The target is a DUF7668 domain-containing protein from Sphingomonadales.

Target sequence: MAEKDDAEHPIPLEWRPLLTNVAAAFVEGDFGLERGIEGVAPVDAETQEWIAESIDAYGETLAPLDPTVWERSCYSWDGANNHWRLLVDLTTVAEPVSDLVLHARLSDTDPPMLTIYAVYVP

Starting nanobody binder, numbered sequentially along the chain: EVQLVESGGGLVQAGGSLRLSCAASGSILPIIASRWYRQAPGKQRELVASIFSNGGTKYVDSVKGRFTISRDNAENTLYLQMNSLKPEDTAVYYCWDLRVGDGVYEYWGQGTQVTVSS

This is the structural model for those sequences.
């Protein structure tokens, strides 16, 4: 059970497959998640455009998540909005842990729903 | 909330230079990207330049080699250095930020006038 405190925590094992599937879709260039991923909300046209531009500007090619991304990736509870804030390091071909971060929110519902906010360099 | 205020516009002779500034204040959120847009009288607003959080930049063809977008993260200020100005550059220039917090938000400045006389 994920903690609802003010601290950052490692991404729970049960959430990792969902995030791995999102990253895999982005590797294939599907920034709108058009092919669909169970448990992930649609990505609107502006958001997918901004994600694509951020990755292009970074200048490296995304790759499937390397297991080491989980060492630094984290979540925290956002009590004001009743969801989990997730920050997941992305992998590029050259970098197992790149400077690019996936910012997503996971609802506190059953089943949970993941919403993609942004990809950027913090 | 974030507020953006442009400055540095004015009247300049063709061939001259101007440096625009866009200062951000308020609750500062992480930046995804910043842009300069411009709107000439009777025309649609157009993108001029973009800078991304990693420092990458892009320019519209008409300003490449003449304009430079940059950002000072410590001062939360976006810049546009405009050299070799032409009468066609006359417009109101607007800054734009895309930031992430408890949502993803666009912020716009109020604009600053640039007038290039022949």

Nothing here is measured: all structures and outcomes are computed predictions.

## Position 32

Is the I32L variant predicted to bind less well than the starting design? Yes, far less well. The binder's I32, in CDR1, packs against target A118 and Y120, whereas leucine leaves the complex without a reliable pose. Both are hydrophobic, so isoleucine's particular branching probably matters.

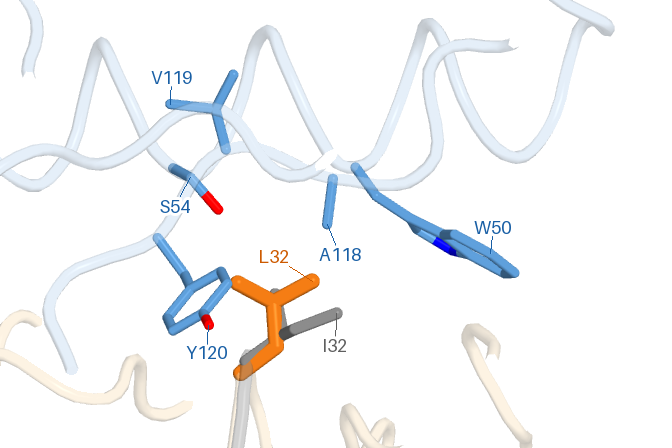
I32L near target W50, A118 and Y120, with the old side chain gray, the new one orange and target residues blue. Each close-up shows one of several predicted models, with close polar atoms joined by dashes; only those that persist from model to model count as bonds in the text.

## Positions 98 and 104

Is the L98N and V104L variant worth pursuing? No, predicted binding is far worse. In CDR3, L98 and V104 both lean on target W50, and V104 also meets target Y117. The variant has no dependable placement. Added polarity or added bulk could disturb this aromatic patch.

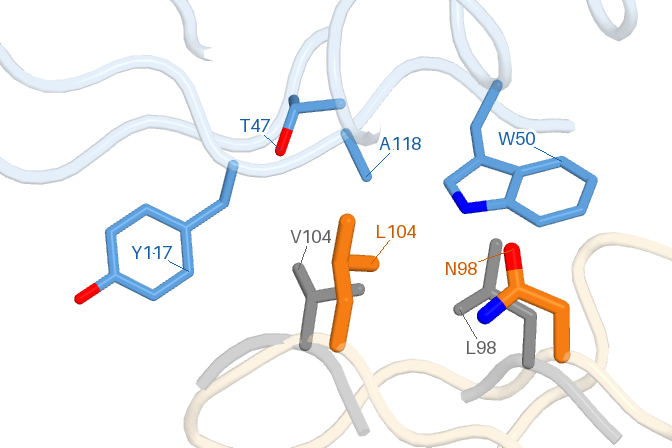
V104L and L98N near target W50 and Y117.

## Position 106

What happens with E106D? Predicted binding falls sharply. The binder's E106, in CDR3, rests on target W50, close to the like-charged target E46. Aspartate keeps the charge but holds no consistent contact, probably because it is too short to reach the ring.

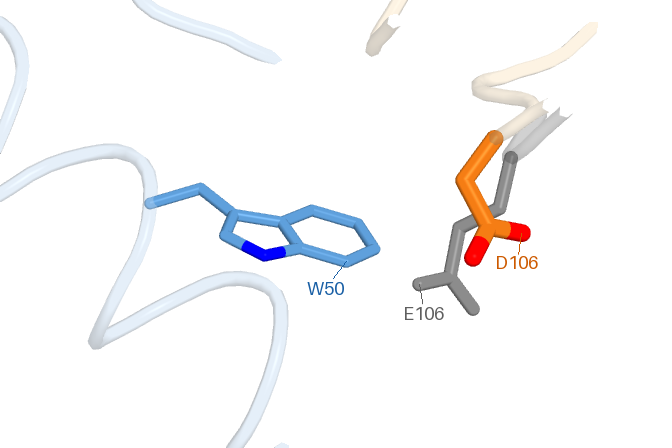
E106D near target W50.

## Positions 54 and 104

If the running best acquires N54L and V104N, which way does binding move? Far downward, by prediction. In CDR2, N54 hydrogen-bonds to the backbone of target A57 and nestles against target Y58 and V121. Leucine cannot make that bond, and asparagine is a polar substitute for V104 beside the target's rings. No convincing pose emerges, and either swap could be responsible.

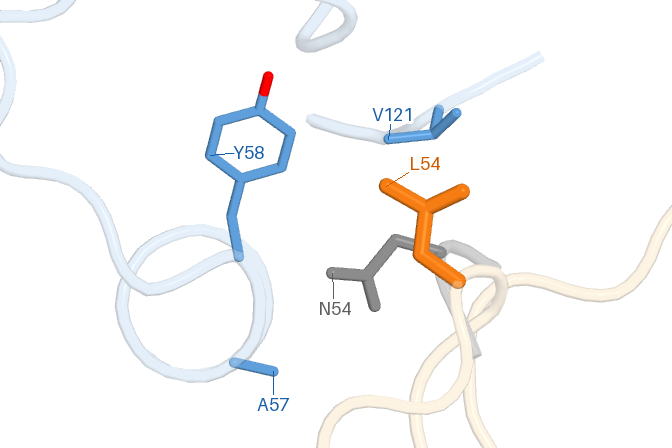
N54L near target A57, Y58 and V121.

## Positions 52 and 106

Is the F52Y and E106Q variant expected to bind less well than the running best? No, it is predicted to bind better. In CDR2, tyrosine preserves the contacts of F52 with target E53 and A57 and adds a hydrogen bond to E53. Glutamine still lies against target W50, without a negative charge near target E46. Either or both may help, and both carry forward in the new running best.

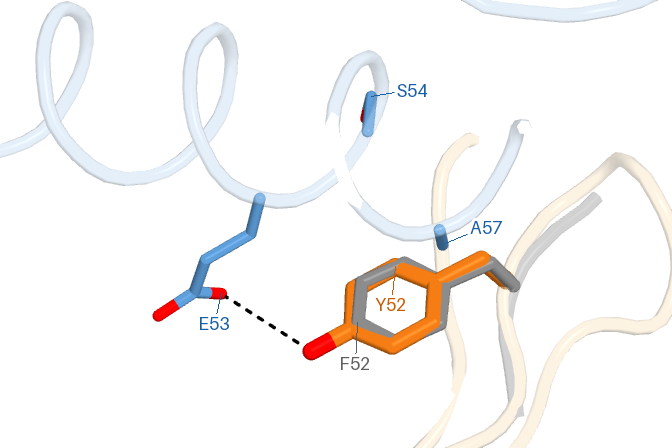
F52Y near target E53, S54 and A57.

## Position 98

Is L98P worth pursuing? No, it is expected to bind far worse. The binder's L98 contacts target W50, but with proline the docking becomes uncertain. Proline shortens the side chain's reach and restricts the backbone, which may reshape CDR3.

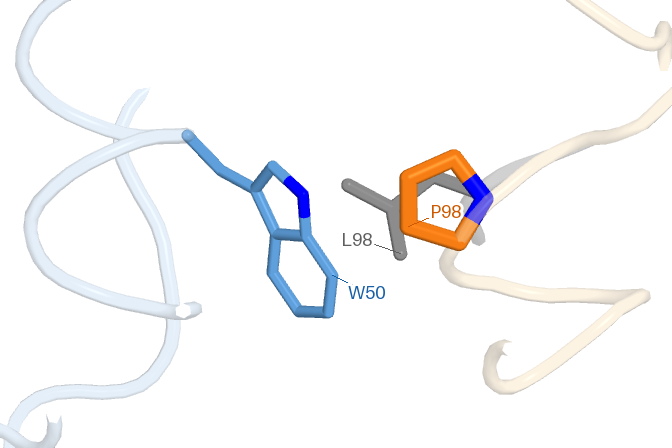
L98P near target W50, with the variant overlaid on the earlier design's pose.

## Positions 53 and 54

What happens when S53D and N54H go in together? Modelled binding drops steeply. The binder's S53 touches target V121 and hydrogen-bonds to its backbone, while N54 bonds to the backbone of target A57. The variant finds no trustworthy pose. A new charge or a bulkier ring may fit poorly against these backbone groups.

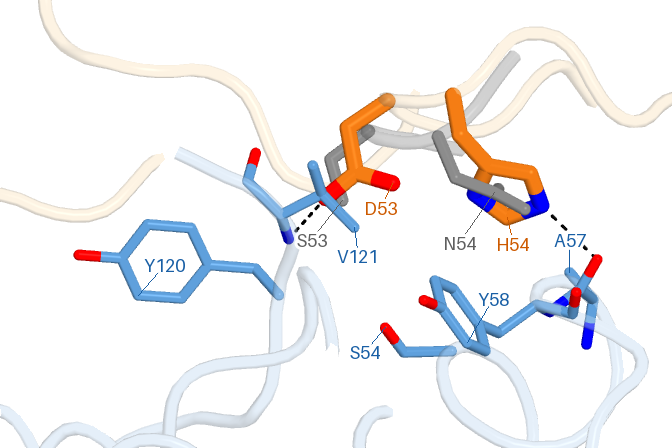
N54H and S53D near target A57, Y58 and V121.

## Position 53

If the running best acquires S53G, where does binding go? Probably nowhere, as the prediction stays about level. Glycine gives up the serine's hydrogen bond and only brushes target V121, so that bond appears dispensable. The running best keeps S53.

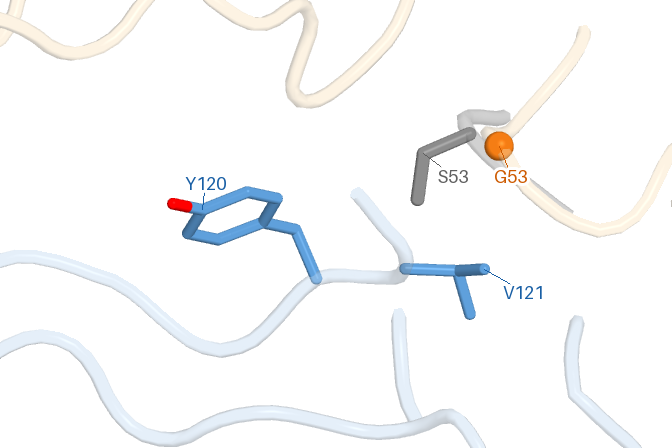
S53G near target Y120 and V121.

## Position 56

Is the G56K variant predicted to bind less well than the running best? Yes, less well. The binder's G56, in CDR2, grazes target A57, and lysine makes fuller contact. However, the binder's S53 stops packing against target V121, and its N54 loses target Y58. The larger residue seems to shift the loop.

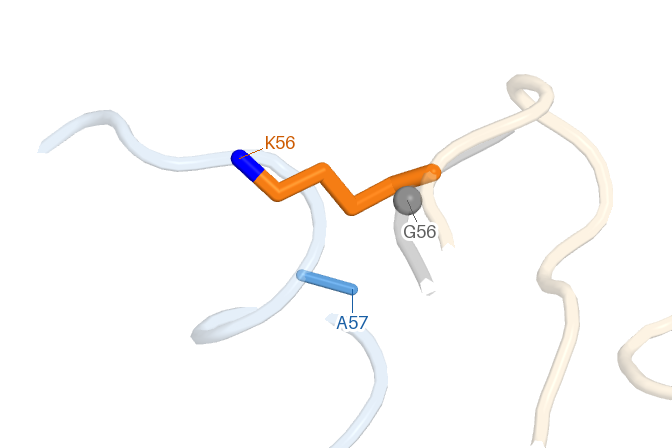
G56K near target A57.

## Position 33

Is A33M worth pursuing? Yes, predicted binding improves. The binder's A33, in CDR1, has no lasting target contact, whereas methionine reaches target W50. Its long, flexible, nonpolar chain plausibly suits the broad ring. The binder's D102 also gains a backbone hydrogen bond to target Y117. M33 joins the running best.

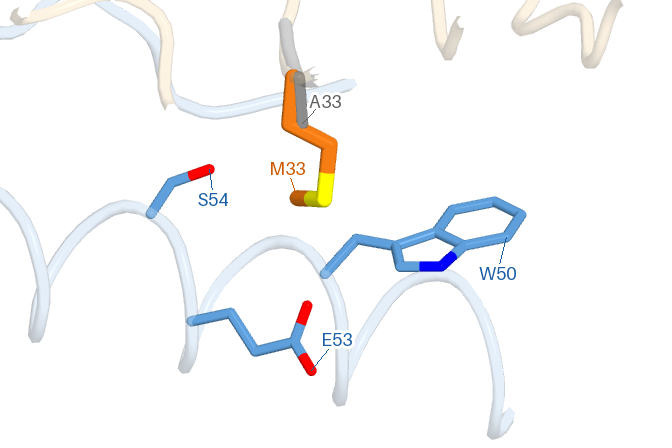
A33M near target W50, E53 and S54.

## Position 101

What happens with G101H? Predicted binding stays roughly put. In CDR3, G101 makes a backbone hydrogen bond to target R105. Histidine loses it and only skims target R85, H103 and Y117, while the binder's D102 picks up target N81. Loss and gain may cancel, and the running best keeps glycine.

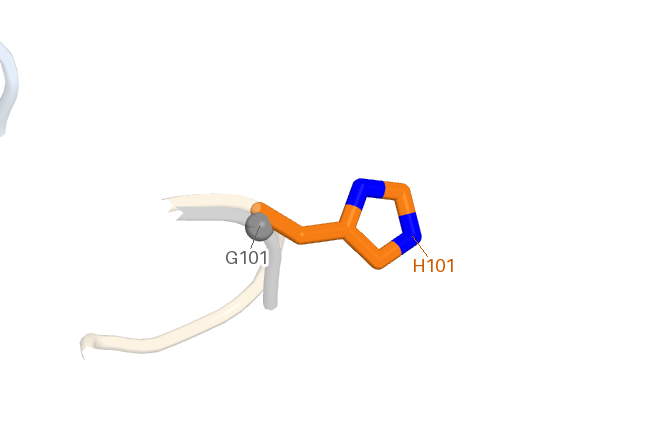
G101H, with no target residue near enough to draw.

## Positions 52 and 101

If the running best acquires Y52D and G101L, which way does binding move? Sharply downward, in the prediction. Aspartate keeps the tyrosine's contact with target A57 but loses target E53, whose negative charge may repel it. The backbone bond at binder position 101 moves from target R105 to H103, and the binder's S50 gains a hydrogen bond to target E53. Neither swap can be blamed alone.

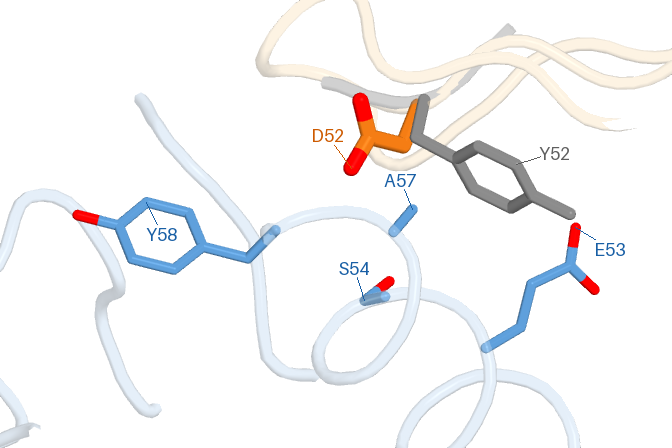
Y52D near target E53, A57 and Y58.

## Position 103

Is the G103L variant expected to bind less well than the running best? Yes, predicted binding is much weaker. The binder's G103, in CDR3, scarcely meets target Y117. Leucine settles against that ring, but the binder's V100 loses it. The added bulk may displace a more useful contact or strain a turn that needs glycine.

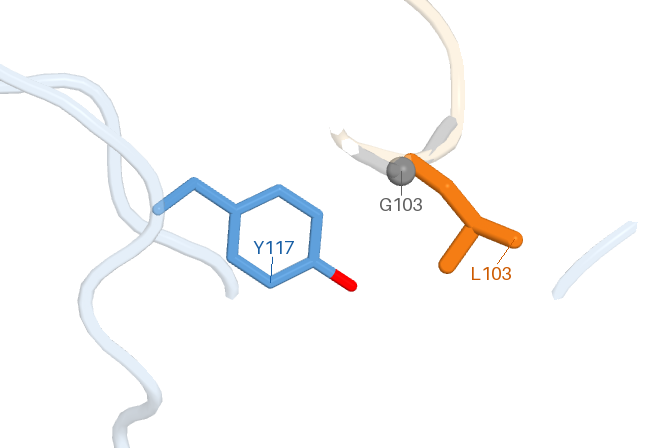
G103L near target Y117.

## Position 52

Is Y52L worth pursuing? No, modelled binding is far poorer. Tyrosine lies across target E53 and A57, while leucine meets target S54, A57 and Y58. The binder's S50 gains a hydrogen bond to target E53, and its K58 packs against target D56. However, the binder loses S53's packing on target V121, N54's bond to target A57 and V100's contact with target Y117. An aromatic ring here seems to help seat the wider interface.

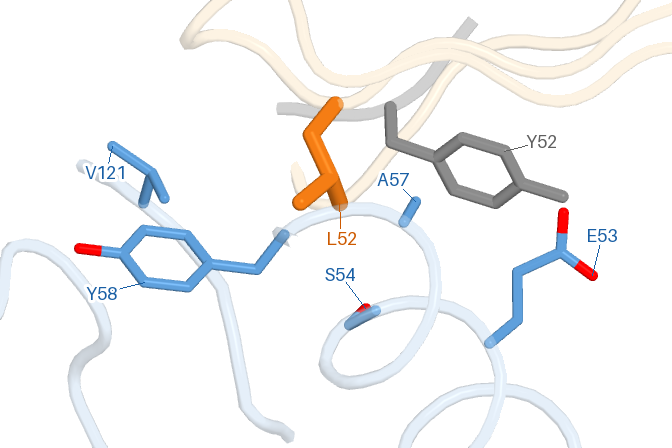
Y52L near target E53, S54, A57 and Y58.

## Positions 100 and 106

What happens when V100A and Q106K are introduced? Predicted binding decreases. In CDR3, V100 touches target H103, Y117 and Y120, and alanine retains only Y120. Lysine keeps the glutamine's contact with target W50 and adds a salt bridge to target E46. Meanwhile, the binder's G101 loses its bond to target R105, and its D102 approaches the like-charged target D78. These costs apparently outweigh the bridge, though neither swap is tested alone.

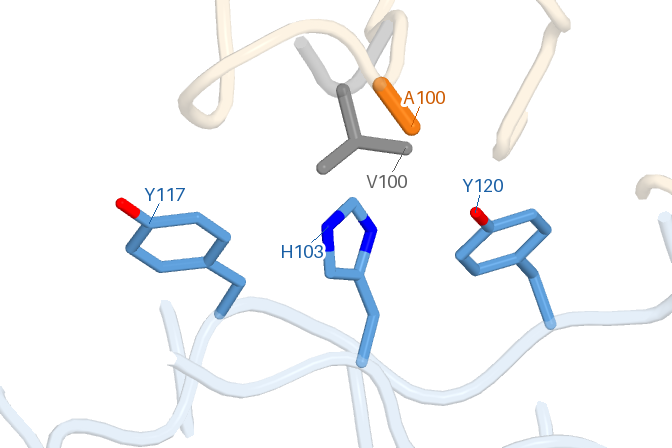
V100A near target H103, Y117 and Y120.

## Position 31

If the running best acquires I31Q, where does binding go? It is predicted to stay about flat. Isoleucine and glutamine at this CDR1 position both only graze target Y120, which probably explains the tolerance. The running best keeps I31.

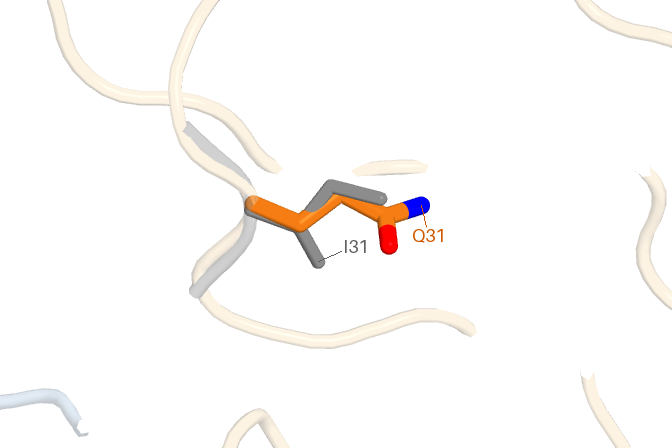
I31Q, with no target residue close enough to show.

## What the target wants

The best design overall carries A33M, F52Y and E106Q. It is predicted to bind far better than the start, with a confidently modelled interface.

Final sequence: EVQLVESGGGLVQAGGSLRLSCAASGSILPIIMSRWYRQAPGKQRELVASIYSNGGTKYVDSVKGRFTISRDNAENTLYLQMNSLKPEDTAVYYCWDLRVGDGVYQYWGQGTQVTVSS

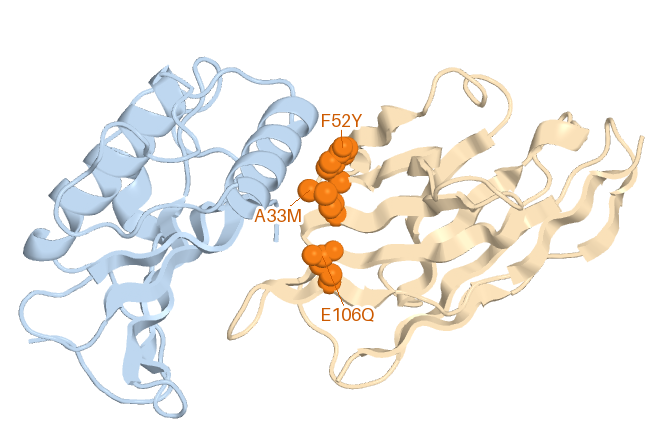
The final complex, with the target pale blue, the binder pale orange and side chains that differ from the start as orange spheres.

The predictions favor covering target W50 with the binder's nonpolar M33, L98 and V104, plus a side chain at 106 long enough to reach it, here neutral glutamine. Target H103, Y117, A118 and Y120 appear to suit the compact, branched shapes of binder I32 and V100.

Against the target helix bearing E53 and A57, the models favor an aromatic residue at binder position 52, although tyrosine's hydrogen bond does not persist in the final model. The binder's N54 bonds to the target backbone, and its R35 and K58 form salt bridges with target E53 and D56, respectively, though neither bridge is tested by a swap.

Binder positions 31, 53 and 101 tolerate glutamine, glycine and histidine, respectively, without predicted gain. The predictions argue against leucine at binder position 32 or 52, proline at 98, aspartate at 106, and bulky replacements for G56 or G103, where a new contact comes at the expense of existing ones.